Target, the tail fiber assembly protein from Escherichia (possibly a single domain of it): MINIKNFTPYIPENPPVAWASYLISEDGQDWYECQTQFAEDTYKVAYGSDGIVRSISGDVSALFPLNMSVAEVESLPDGADIDGNWVFDGESVVARTLTAEEWQANAESQRSALISD

Starting antibody Fv, with VH and VL each numbered sequentially: VH: QVQLQQSGPRLVRPSQTLSLTCAISGDSILNLKVAWSWIRQSPSRGLEWLGRTKFRLVWRNDYAVSVKSRITVNPDTSRNQFTLQLNSVTPEDTALYYCARLFDNQDEGSGSYFDYWGQGTLVTVSS VL: QSALTQPASVSGSPGQSITISCTGTSSGKEKYLSINWYQQHPDKAPKVLLYENNKRASGVSSRFSGSKSGNTASLTISGLQAEDQADYHCSSEKGGNQYVFGGGTKLTVL

Backbone model:
């Protein structure tokens, strides 16, 4: 299973396209070069340092994982989305578990939005 | 401002190859954030995506399953344009053909959408 | 093949709100996570209205809004105006290497 961590900006020594933006993973892989490792019939999941899934695509070339990691999974749970409610746990995409503080903040925000409308 | 200008014949005979060209201005065909696509529209099929080419330091092509055996989309970097070739056409290929730029959302979204379209070319396949 | 299903037509009067649905299946590798909406006036190319379910493209009126719940996305047009009379298409990627459009909805403003 592919899980390439922590892409950040860099400038390669001999960039094939001088004006392009480049990313390198923490283990030293260039984002464009490493794309060939991913299978065509899988989901590619971009996730942040907090584990929250921010992008999902079947086409790895549609991703640009700035300050994110990319994992490959064969399936997604029903209802999986990029709405901040899903995390990559190191093996699969699973529903996000909110802390009590996050539950309270969400409830306050929902009440405020309803009142101000 | 990005503009897509289409050219090509409006009448093609059955069994021949339909060829259309889309010239790009205001952007580069080498833009790493986009793909270059062909879409057609007919009363019976509505909008139908046909295929795309995109540059991600290598060229990547994807084609609709319905036409995959007959279609080629080719970039021409020297002229900043791309072409559609659809072989062995039949009257069912009669449609209004568009080229379009597909923006690949590369940050937090998972979606791609067509943000610039050519003017359209009505191609009739008839004897 | 899974398709995006839209009603063939909807109608409304000026000042009213209308909603157009776009329903996909969730089977297999078809994931319609990011639904786009296009407006097409007669004899014109489509123009993107919304992307990523609910984000408005540049220059699009706040009268156009979108939502998605499960496999159904919705385009809502509030304060309906005569110039809103057009065809509306939803779309999404399918399987990462395919792009699909709904069948389209003709909006009539009466």
């Amino acid at each position: 299973m592919i899980n390439i961590k922590n892409f950040t900006p860099y400038i390669p020594e001999n960039p094939p396209v001088a004006w392009a933006s480049y990313l390198i993973s923490e283990d030293g892989q260039d984002w464009y070069e490493c794309q060939t490792q991913f299978a065509e019939d899988t989901y590619k999941v971009a996730y942040g340092s907090d584990g929250i899934v921010r992008s999902i695509s079947g086409d790895v070339s549609a991703l640009f994982p700035l300050n994110m990691s990319v994992a490959e999974v064969e399936s997604l749970p029903d209802g999986a989305d990029i709405d901040g409610n899903w995390v990559f746990d190191g093996e699969s995409v699973v529903a996000r578990t909110l802390t009590a503080e996050e539950w309270q903040a969400n409830a306050e925000s929902q009440r405020s939005a309803l009142i101000s409308d | 401002q990005v503009q897509l200008q289409q050219s090509g014949p409006r009448l093609v005979r059955p069994s021949q190859t339909l060829s259309l060209t889309c010239a790009i201005s205001g952007d580069s065909i080498l833009n790493l954030k986009v793909a270059w696509s062909w879409i057609r529209q007919s009363p019976s099929r509505g909008l139908e995506w046909l295929g795309r080419t995109k540059f991600r330091l290598v060229w990547r092509n994807d084609y609709a399953v319905s036409v995959k055996s007959r279609i080629t989309v080719n970039p021409d970097t020297s002229r900043n344009q791309f072409t559609l070739q659809l072989n062995s056409v039949t009257p069912e290929d009669t449609a209004l053909y568009y080229c379009a730029r597909l923006f690949d959302n590369q940050d937090e979204g998972s979606g791609s959408y067509f943000d610039y379209w050519g003017q359209g070319t009505l191609v009739t396949v008839s004897s | 093949q899974s398709a995006l299903t839209q009603p063939a037509s909807v109608s409304g009067s000026p000042g009213q709100s209308i909603t157009i649905s776009c329903t996909g299946t969730s089977s297999g590798k078809e994931k319609y996570l990011s639904i786009n909406w296009y407006q097409q006036h007669p004899d014109k190319a489509p123009k993107v209205l919304l992307y990523e379910n609910n984000k408005r493209a540049s220059g699009v009126s706040s009268r156009f809004s979108g939502s998605k719940s499960g496999n159904t996305a919705s385009l809502t047009i509030s304060g309906l105006q005569a110039e809103d009379q057009a065809d509306y298409h939803c779309s999404s990627e399918k399987g990462g290497n395919q792009y699909v459009f709904g069948g389209g909805t003709k909006l009539t403003v009466l």

All structures and outcomes here were computed rather than measured, with each effect judged by comparing the scores of predicted interfaces.

VH L30S, in CDR-H1, came out behind the starting design in the prediction. Leu30 had rested against target Trp19, whereas the serine variant could not be placed with confidence. A small polar side chain probably covered the indole ring poorly. The starting design remained the incumbent.

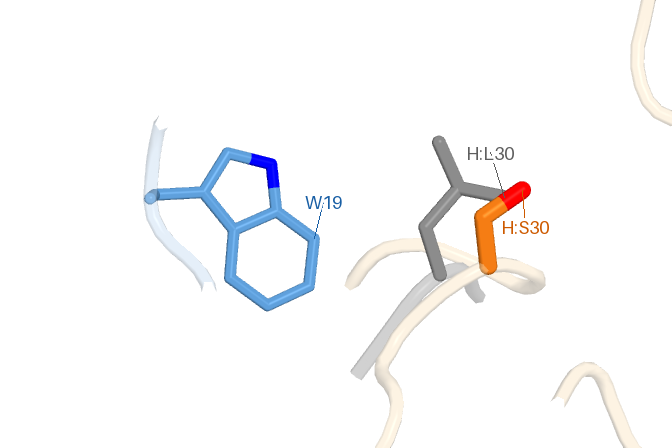
VH L30S beside target Trp19, with the old side chain in gray, the new one in orange and the target in blue. Only one of the repeated predictions is pictured each time, with dashes for its possible hydrogen bonds; the description keeps to bonds found in a majority of the models.

VH K54Q, in CDR-H2, weakened the modelled interaction. Lys54 had formed a salt bridge with target Asp59 and a hydrogen bond to target Ser61, and no reliable binding geometry emerged with glutamine. Glutamine can still donate hydrogen bonds but is neutral, which suggested that the positive charge mattered here. Lysine was retained.

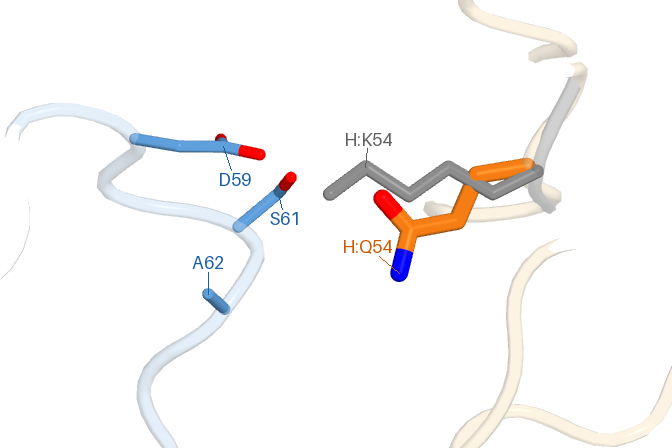
VH K54Q laid onto the earlier design's pose, with target Asp59, Ser61 and Ala62.

VL L33I, in CDR-L1, was far superior by the score and became the incumbent. Leucine had lain against target Ile56, while isoleucine met target Asp81 and Ile82. VL Glu52 also gained contact with target Ile82, and VH Ser110 lost its packing against target Ser55 and Ile56. Leucine and isoleucine are equal in size but branch at different carbons, so the gain probably came from a better match in shape.

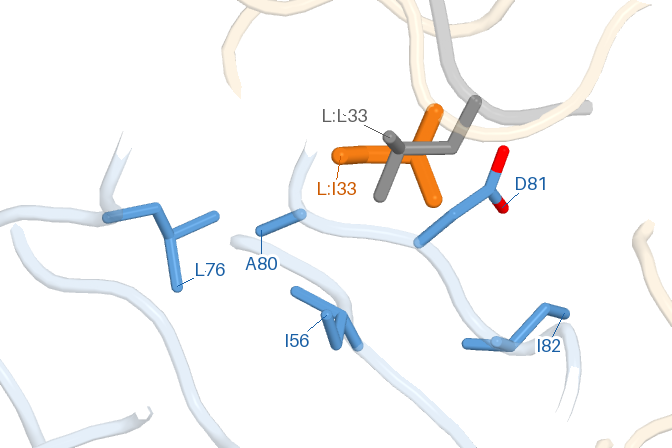
VL L33I among target Ile56, Leu76, Ala80, Asp81 and Ile82.

VH L57D, in CDR-H2, was predicted to impair binding severely and was dropped. In the incumbent, Leu57 had packed against target Pro16 and Tyr32; with aspartate, the arrangement of the complex was uncertain. A short carboxylate is costly to strip of water and was probably a poor partner for those rings.

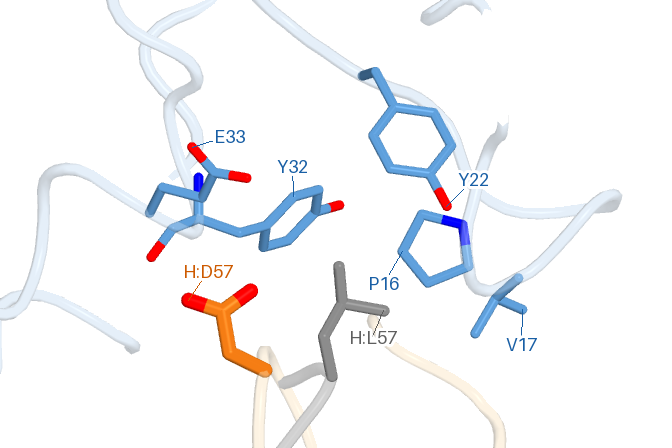
VH L57D superimposed on the earlier pose, near target Pro16, Val17, Tyr22, Tyr32 and Glu33.

VH N105D, in CDR-H3, was inferior by the score, so asparagine stayed. Both side chains lay against target Phe64, and the contacts did not explain the difference. One possibility was that a negative charge suited this aromatic surface less well than a neutral amide of the same shape.

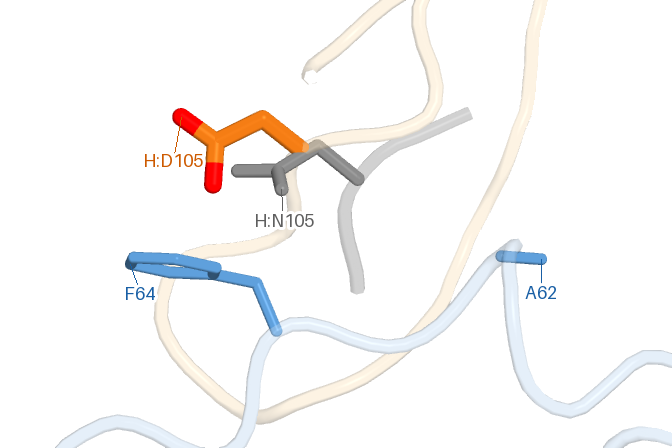
VH N105D next to target Ala62 and Phe64.

A variant combining VH R52Y in CDR-H2 with VH G109Y in CDR-H3 fell far behind in the prediction, and neither edit was kept. Arg52 had made a salt bridge with target Asp59, and Gly109 had only grazed target Ser55. Neither tyrosine could be positioned reliably. A bulky ring replacing glycine may have crowded the interface or distorted the loop, but its effect could not be separated from that of R52Y.

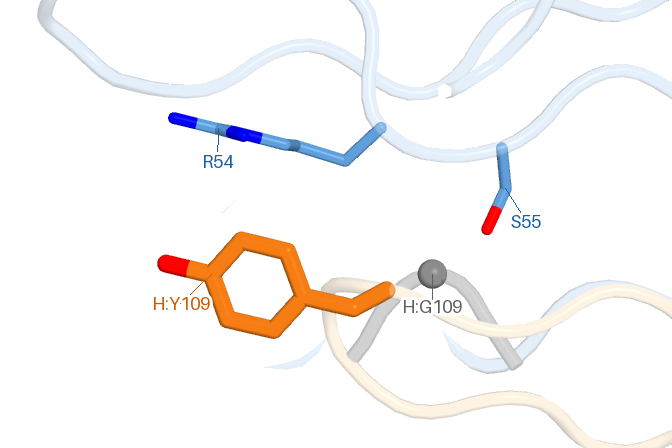
VH G109Y with target Arg54 and Ser55.

VL S34F, in CDR-L1, strengthened the modelled interaction and was carried forward. Serine had made no consistent contact, whereas phenylalanine reached target Ile82, plausibly burying more hydrophobic surface. VH Leu57 gained packing with target Tyr22, as did VH Gln106 with target Phe64. In the framework, VL Lys68 lost its salt bridge to target Asp81, and VH Asp62 traded a like-charged neighbour, target Asp59, for target Glu40.

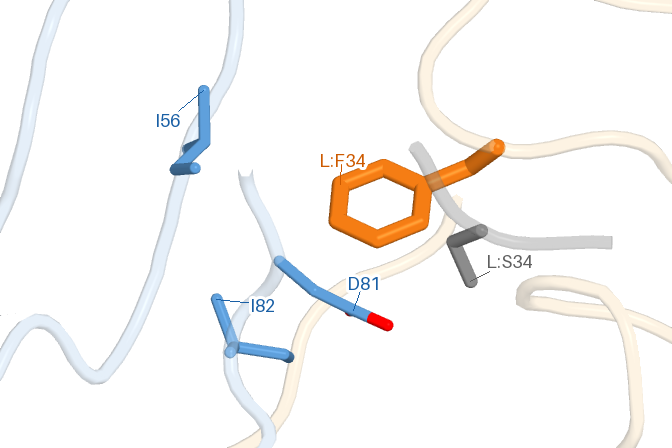
VL S34F alongside target Ile56, Asp81 and Ile82.

With VL K31P, also in CDR-L1, the modelled interaction became much weaker, and the incumbent stood. Lys31 had formed a salt bridge with target Asp78 and a hydrogen bond from its own backbone to target Tyr43. The proline variant gave no dependable pose. Proline lacks both the charge and a backbone NH, and it restricts loop geometry, so any of these changes could have contributed.

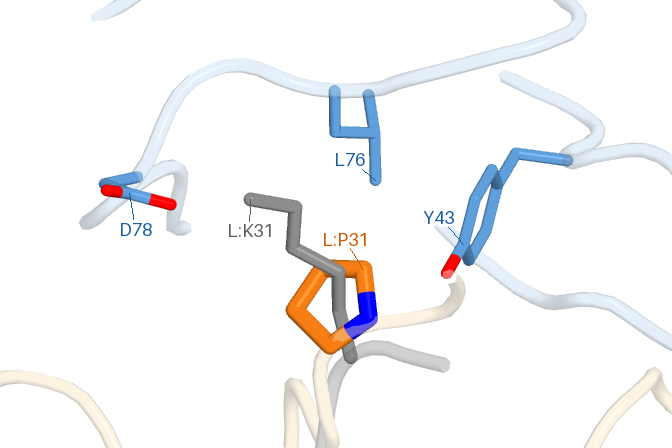
VL K31P near target Tyr43, Leu76 and Asp78.

A variant combining VH R52N in CDR-H2 with VH D104F in CDR-H3 came out ahead in the prediction, and both edits were kept. Asn52 gave up the salt bridge to target Asp59 and found no steady partner. Phe104 sat against target Ala62 as aspartate had, perhaps offering that methyl group a more suitable nonpolar surface. VL Lys31 gained packing with target Tyr43 and VL Asn97 with target Asp59, which again lay close to the like charge of VH Asp62. Neither edit could be credited alone, but the Arg52 salt bridge was dispensable in this combination.

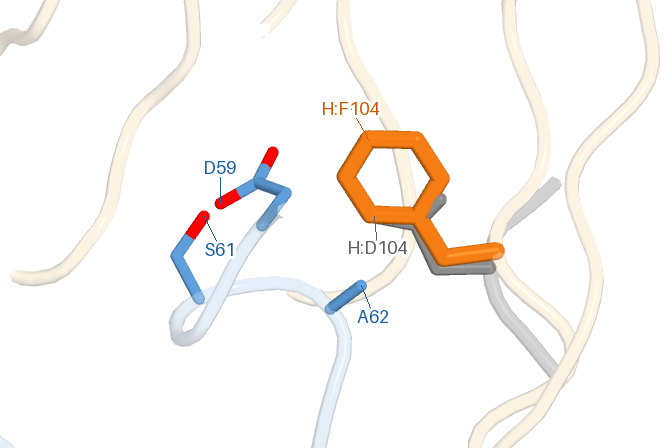
VH D104F with target Asp59, Ser61 and Ala62.

VH S110D, in CDR-H3, left predicted binding about the same and was not adopted. Serine had only brushed target Ser55, Ile56 and Ile82. Aspartate hydrogen-bonded to target Ser55 and the Ile56 backbone, and packed against Ser55 and Ile82. Elsewhere, VH Ser28 replaced VH Leu30 and Leu32 at target Trp19, VH Leu32 moved to target Val17 and Tyr32, and VH Leu57 left target Val17. These shifts, or the cost of burying a charge, may have offset the new bonds.

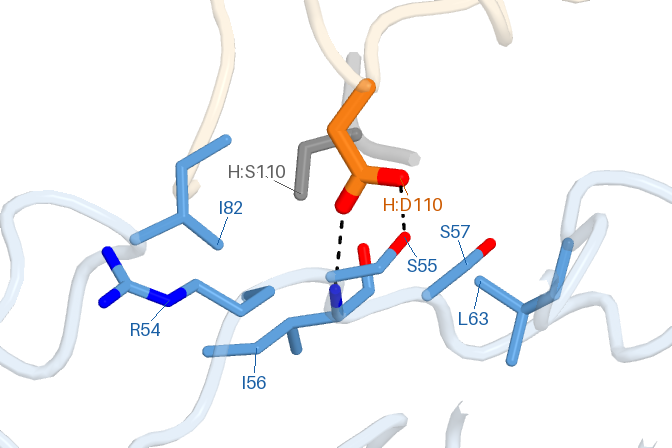
VH S110D among target Ser55, Ile56, Ser57 and Ile82.

VL N97R, in CDR-L3, was roughly level with the incumbent by the score, so asparagine remained. Arginine preserved the packing against target Asp59 and added a salt bridge to target Glu40. The attraction may have been cancelled by the cost of desolvating and ordering a long, flexible side chain.

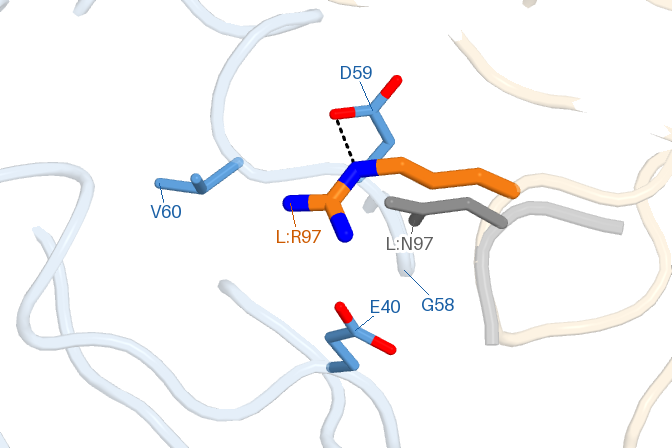
VL N97R beside target Glu40, Gly58, Asp59 and Val60.

VH R56Y, in CDR-H2, was far inferior by the score and was set aside. Arg56 had lain against target Ser61 and hydrogen-bonded to its backbone. With tyrosine, the prediction did not settle on a trustworthy arrangement. A rigid ring probably could not reproduce the reach and hydrogen-bonding geometry of arginine.

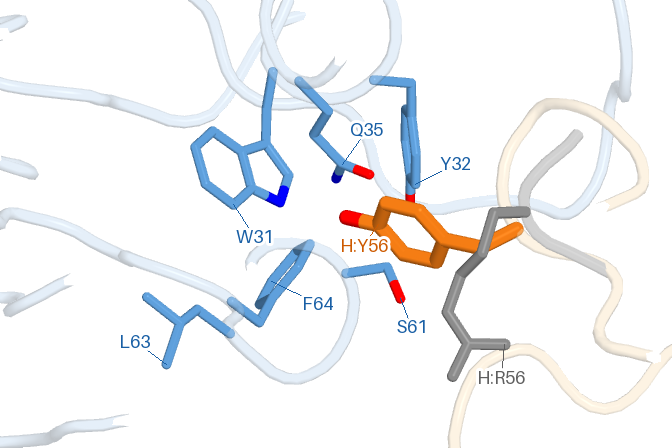
VH R56Y overlaid on the earlier pose, with target Tyr32, Gln35, Ser61, Leu63 and Phe64.

VL G95L, in CDR-L3, was predicted to improve binding and joined the incumbent. Glycine had had no stable contact, while leucine lay across target Asp41, Thr42 and Tyr43, apparently filling unused space. VL Lys29 gained a salt bridge to target Asp41 and a hydrogen bond to its backbone, and VH Gln106 reached target Leu63. The hydrogen bond from VL Glu93 to the backbone of target Asp59 was lost.

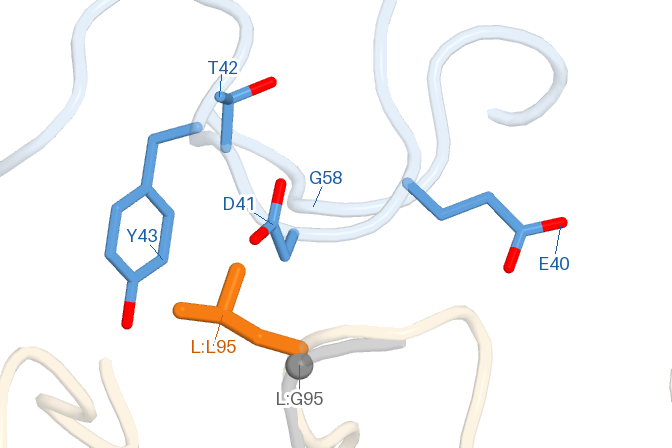
VL G95L with target Glu40, Asp41, Thr42, Tyr43 and Gly58.

VH L57R, in CDR-H2, made little difference to the modelled interaction, and leucine was kept. Leu57 had contacted target Val17, Tyr22 and Tyr32. Arginine retained both tyrosines, reached target Pro16 and formed salt bridges with target Asp30 and Glu33. However, VH Leu30 and Leu32 left target Trp19 for other partners, and VH Gln106 lost its hydrogen bond to the target Ala62 backbone. The contrast with L57D suggested that this site accepted a long side chain with a positive tip, while the nearby acids disfavored a short negative one.

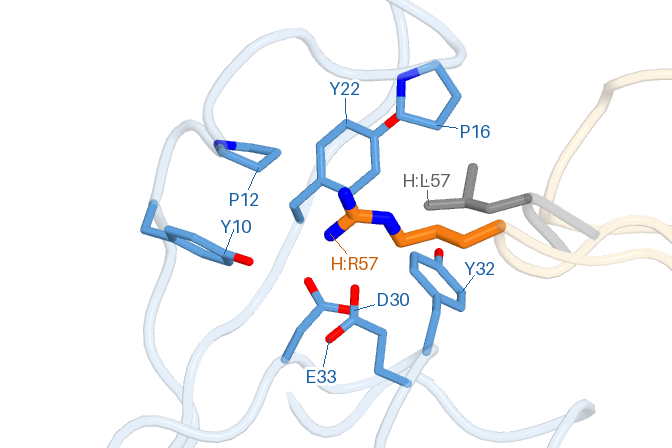
VH L57R among target Pro16, Tyr22, Asp30, Tyr32 and Glu33.

VL E30P, in CDR-L1, came out about even in the prediction and was not carried forward. Glutamate and proline both merely skimmed target Tyr43. VL Glu93 regained its hydrogen bond to the target Asp59 backbone, while VL Lys29 lost its polar bonds to target Asp41 and VH Arg60 lost its bond to the target Tyr32 backbone. Proline was probably tolerated because this position, unlike neighbouring VL Lys31, contributed little directly.

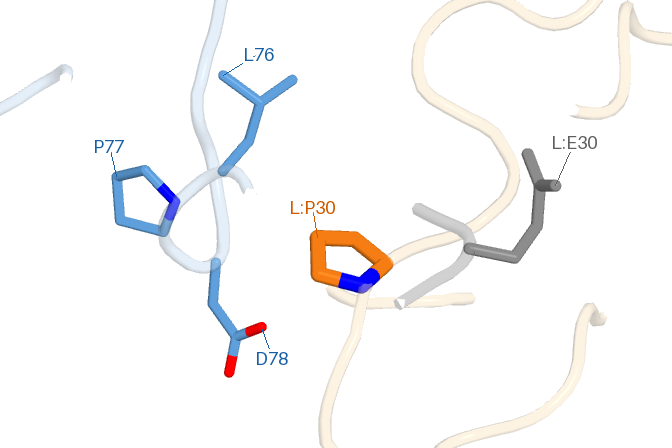
VL E30P with the old binder laid onto the new pose, near target Leu76, Pro77 and Asp78.

VL E52Y, in CDR-L2, neither improved nor impaired predicted binding appreciably, leaving the incumbent in place. Glutamate had made only marginal contact with target Ile82. Tyrosine packed against target Asp81 and Ile82 and hydrogen-bonded to the former. Meanwhile, VH Ser110 lost its packing with target Ile82 and VH Gln106 lost its hold on target Ala62, so the local gain may have been paid for in CDR-H3.

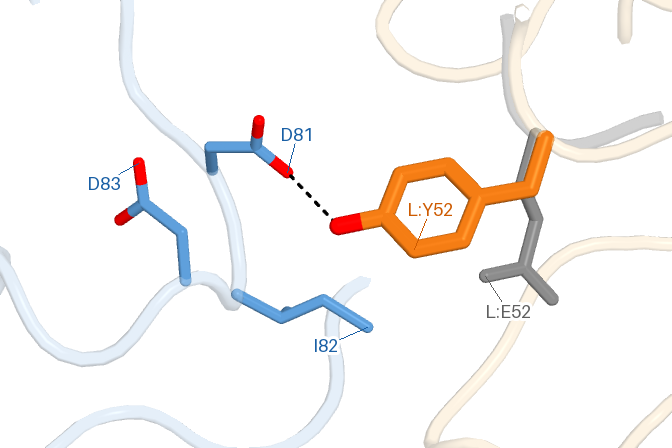
VL E52Y next to target Asp81, Ile82 and Asp83.

The best design overall carried VH R52N and D104F together with VL L33I, S34F and G95L. It was far superior to the start by the score, and its interface was predicted with confidence.

Final design: VH: QVQLQQSGPRLVRPSQTLSLTCAISGDSILNLKVAWSWIRQSPSRGLEWLGNTKFRLVWRNDYAVSVKSRITVNPDTSRNQFTLQLNSVTPEDTALYYCARLFFNQDEGSGSYFDYWGQGTLVTVSS VL: QSALTQPASVSGSPGQSITISCTGTSSGKEKYIFINWYQQHPDKAPKVLLYENNKRASGVSSRFSGSKSGNTASLTISGLQAEDQADYHCSSEKLGNQYVFGGGTKLTVL

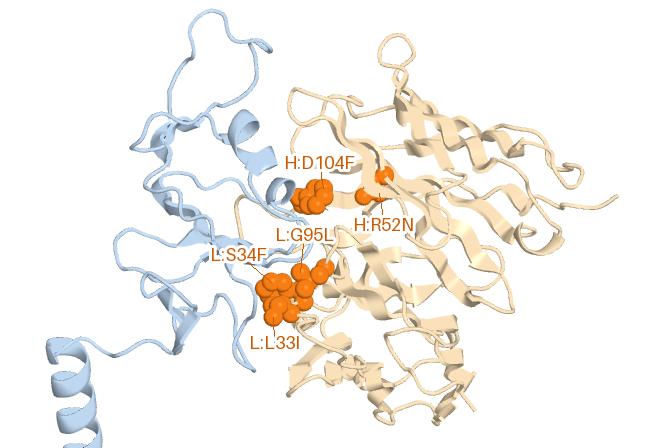
The whole final complex, with the target in pale blue, the binder in pale orange and side chains that differ from the start as orange spheres.

Against this target, the predictions favored a binder anchored by VH Lys54 at target Asp59 and Ser61, VH Arg56 at the target Ser61 backbone, and VL Lys31 at target Tyr43 and Asp78. Beside these long, basic side chains, they favored nonpolar cover from VH Leu30 over target Trp19 and from VH Leu57 over target Tyr22 and Tyr32, where arginine served about equally well.

The light chain did best with well-fitted hydrophobic residues: VL Ile33, which finally rested on target Leu76, VL Phe34 on target Ile82, and VL Leu95 along target Asp41 to Tyr43. VH Phe104 on target Ala62 was favored together with VH Asn52, and neutral VH Asn105 was preferred to aspartate.

The predictions argued against serine at VH 30, glutamine at VH 54, tyrosine at VH 56, aspartate at VH 57 or 105, proline at VL 31, and paired tyrosines at VH 52 and 109. Extra salt bridges or hydrogen bonds from VH 57, VH 110, VL 52 or VL 97 brought no net benefit. Predicted binding was best served by keeping the basic anchors and fitting hydrophobic side chains around them.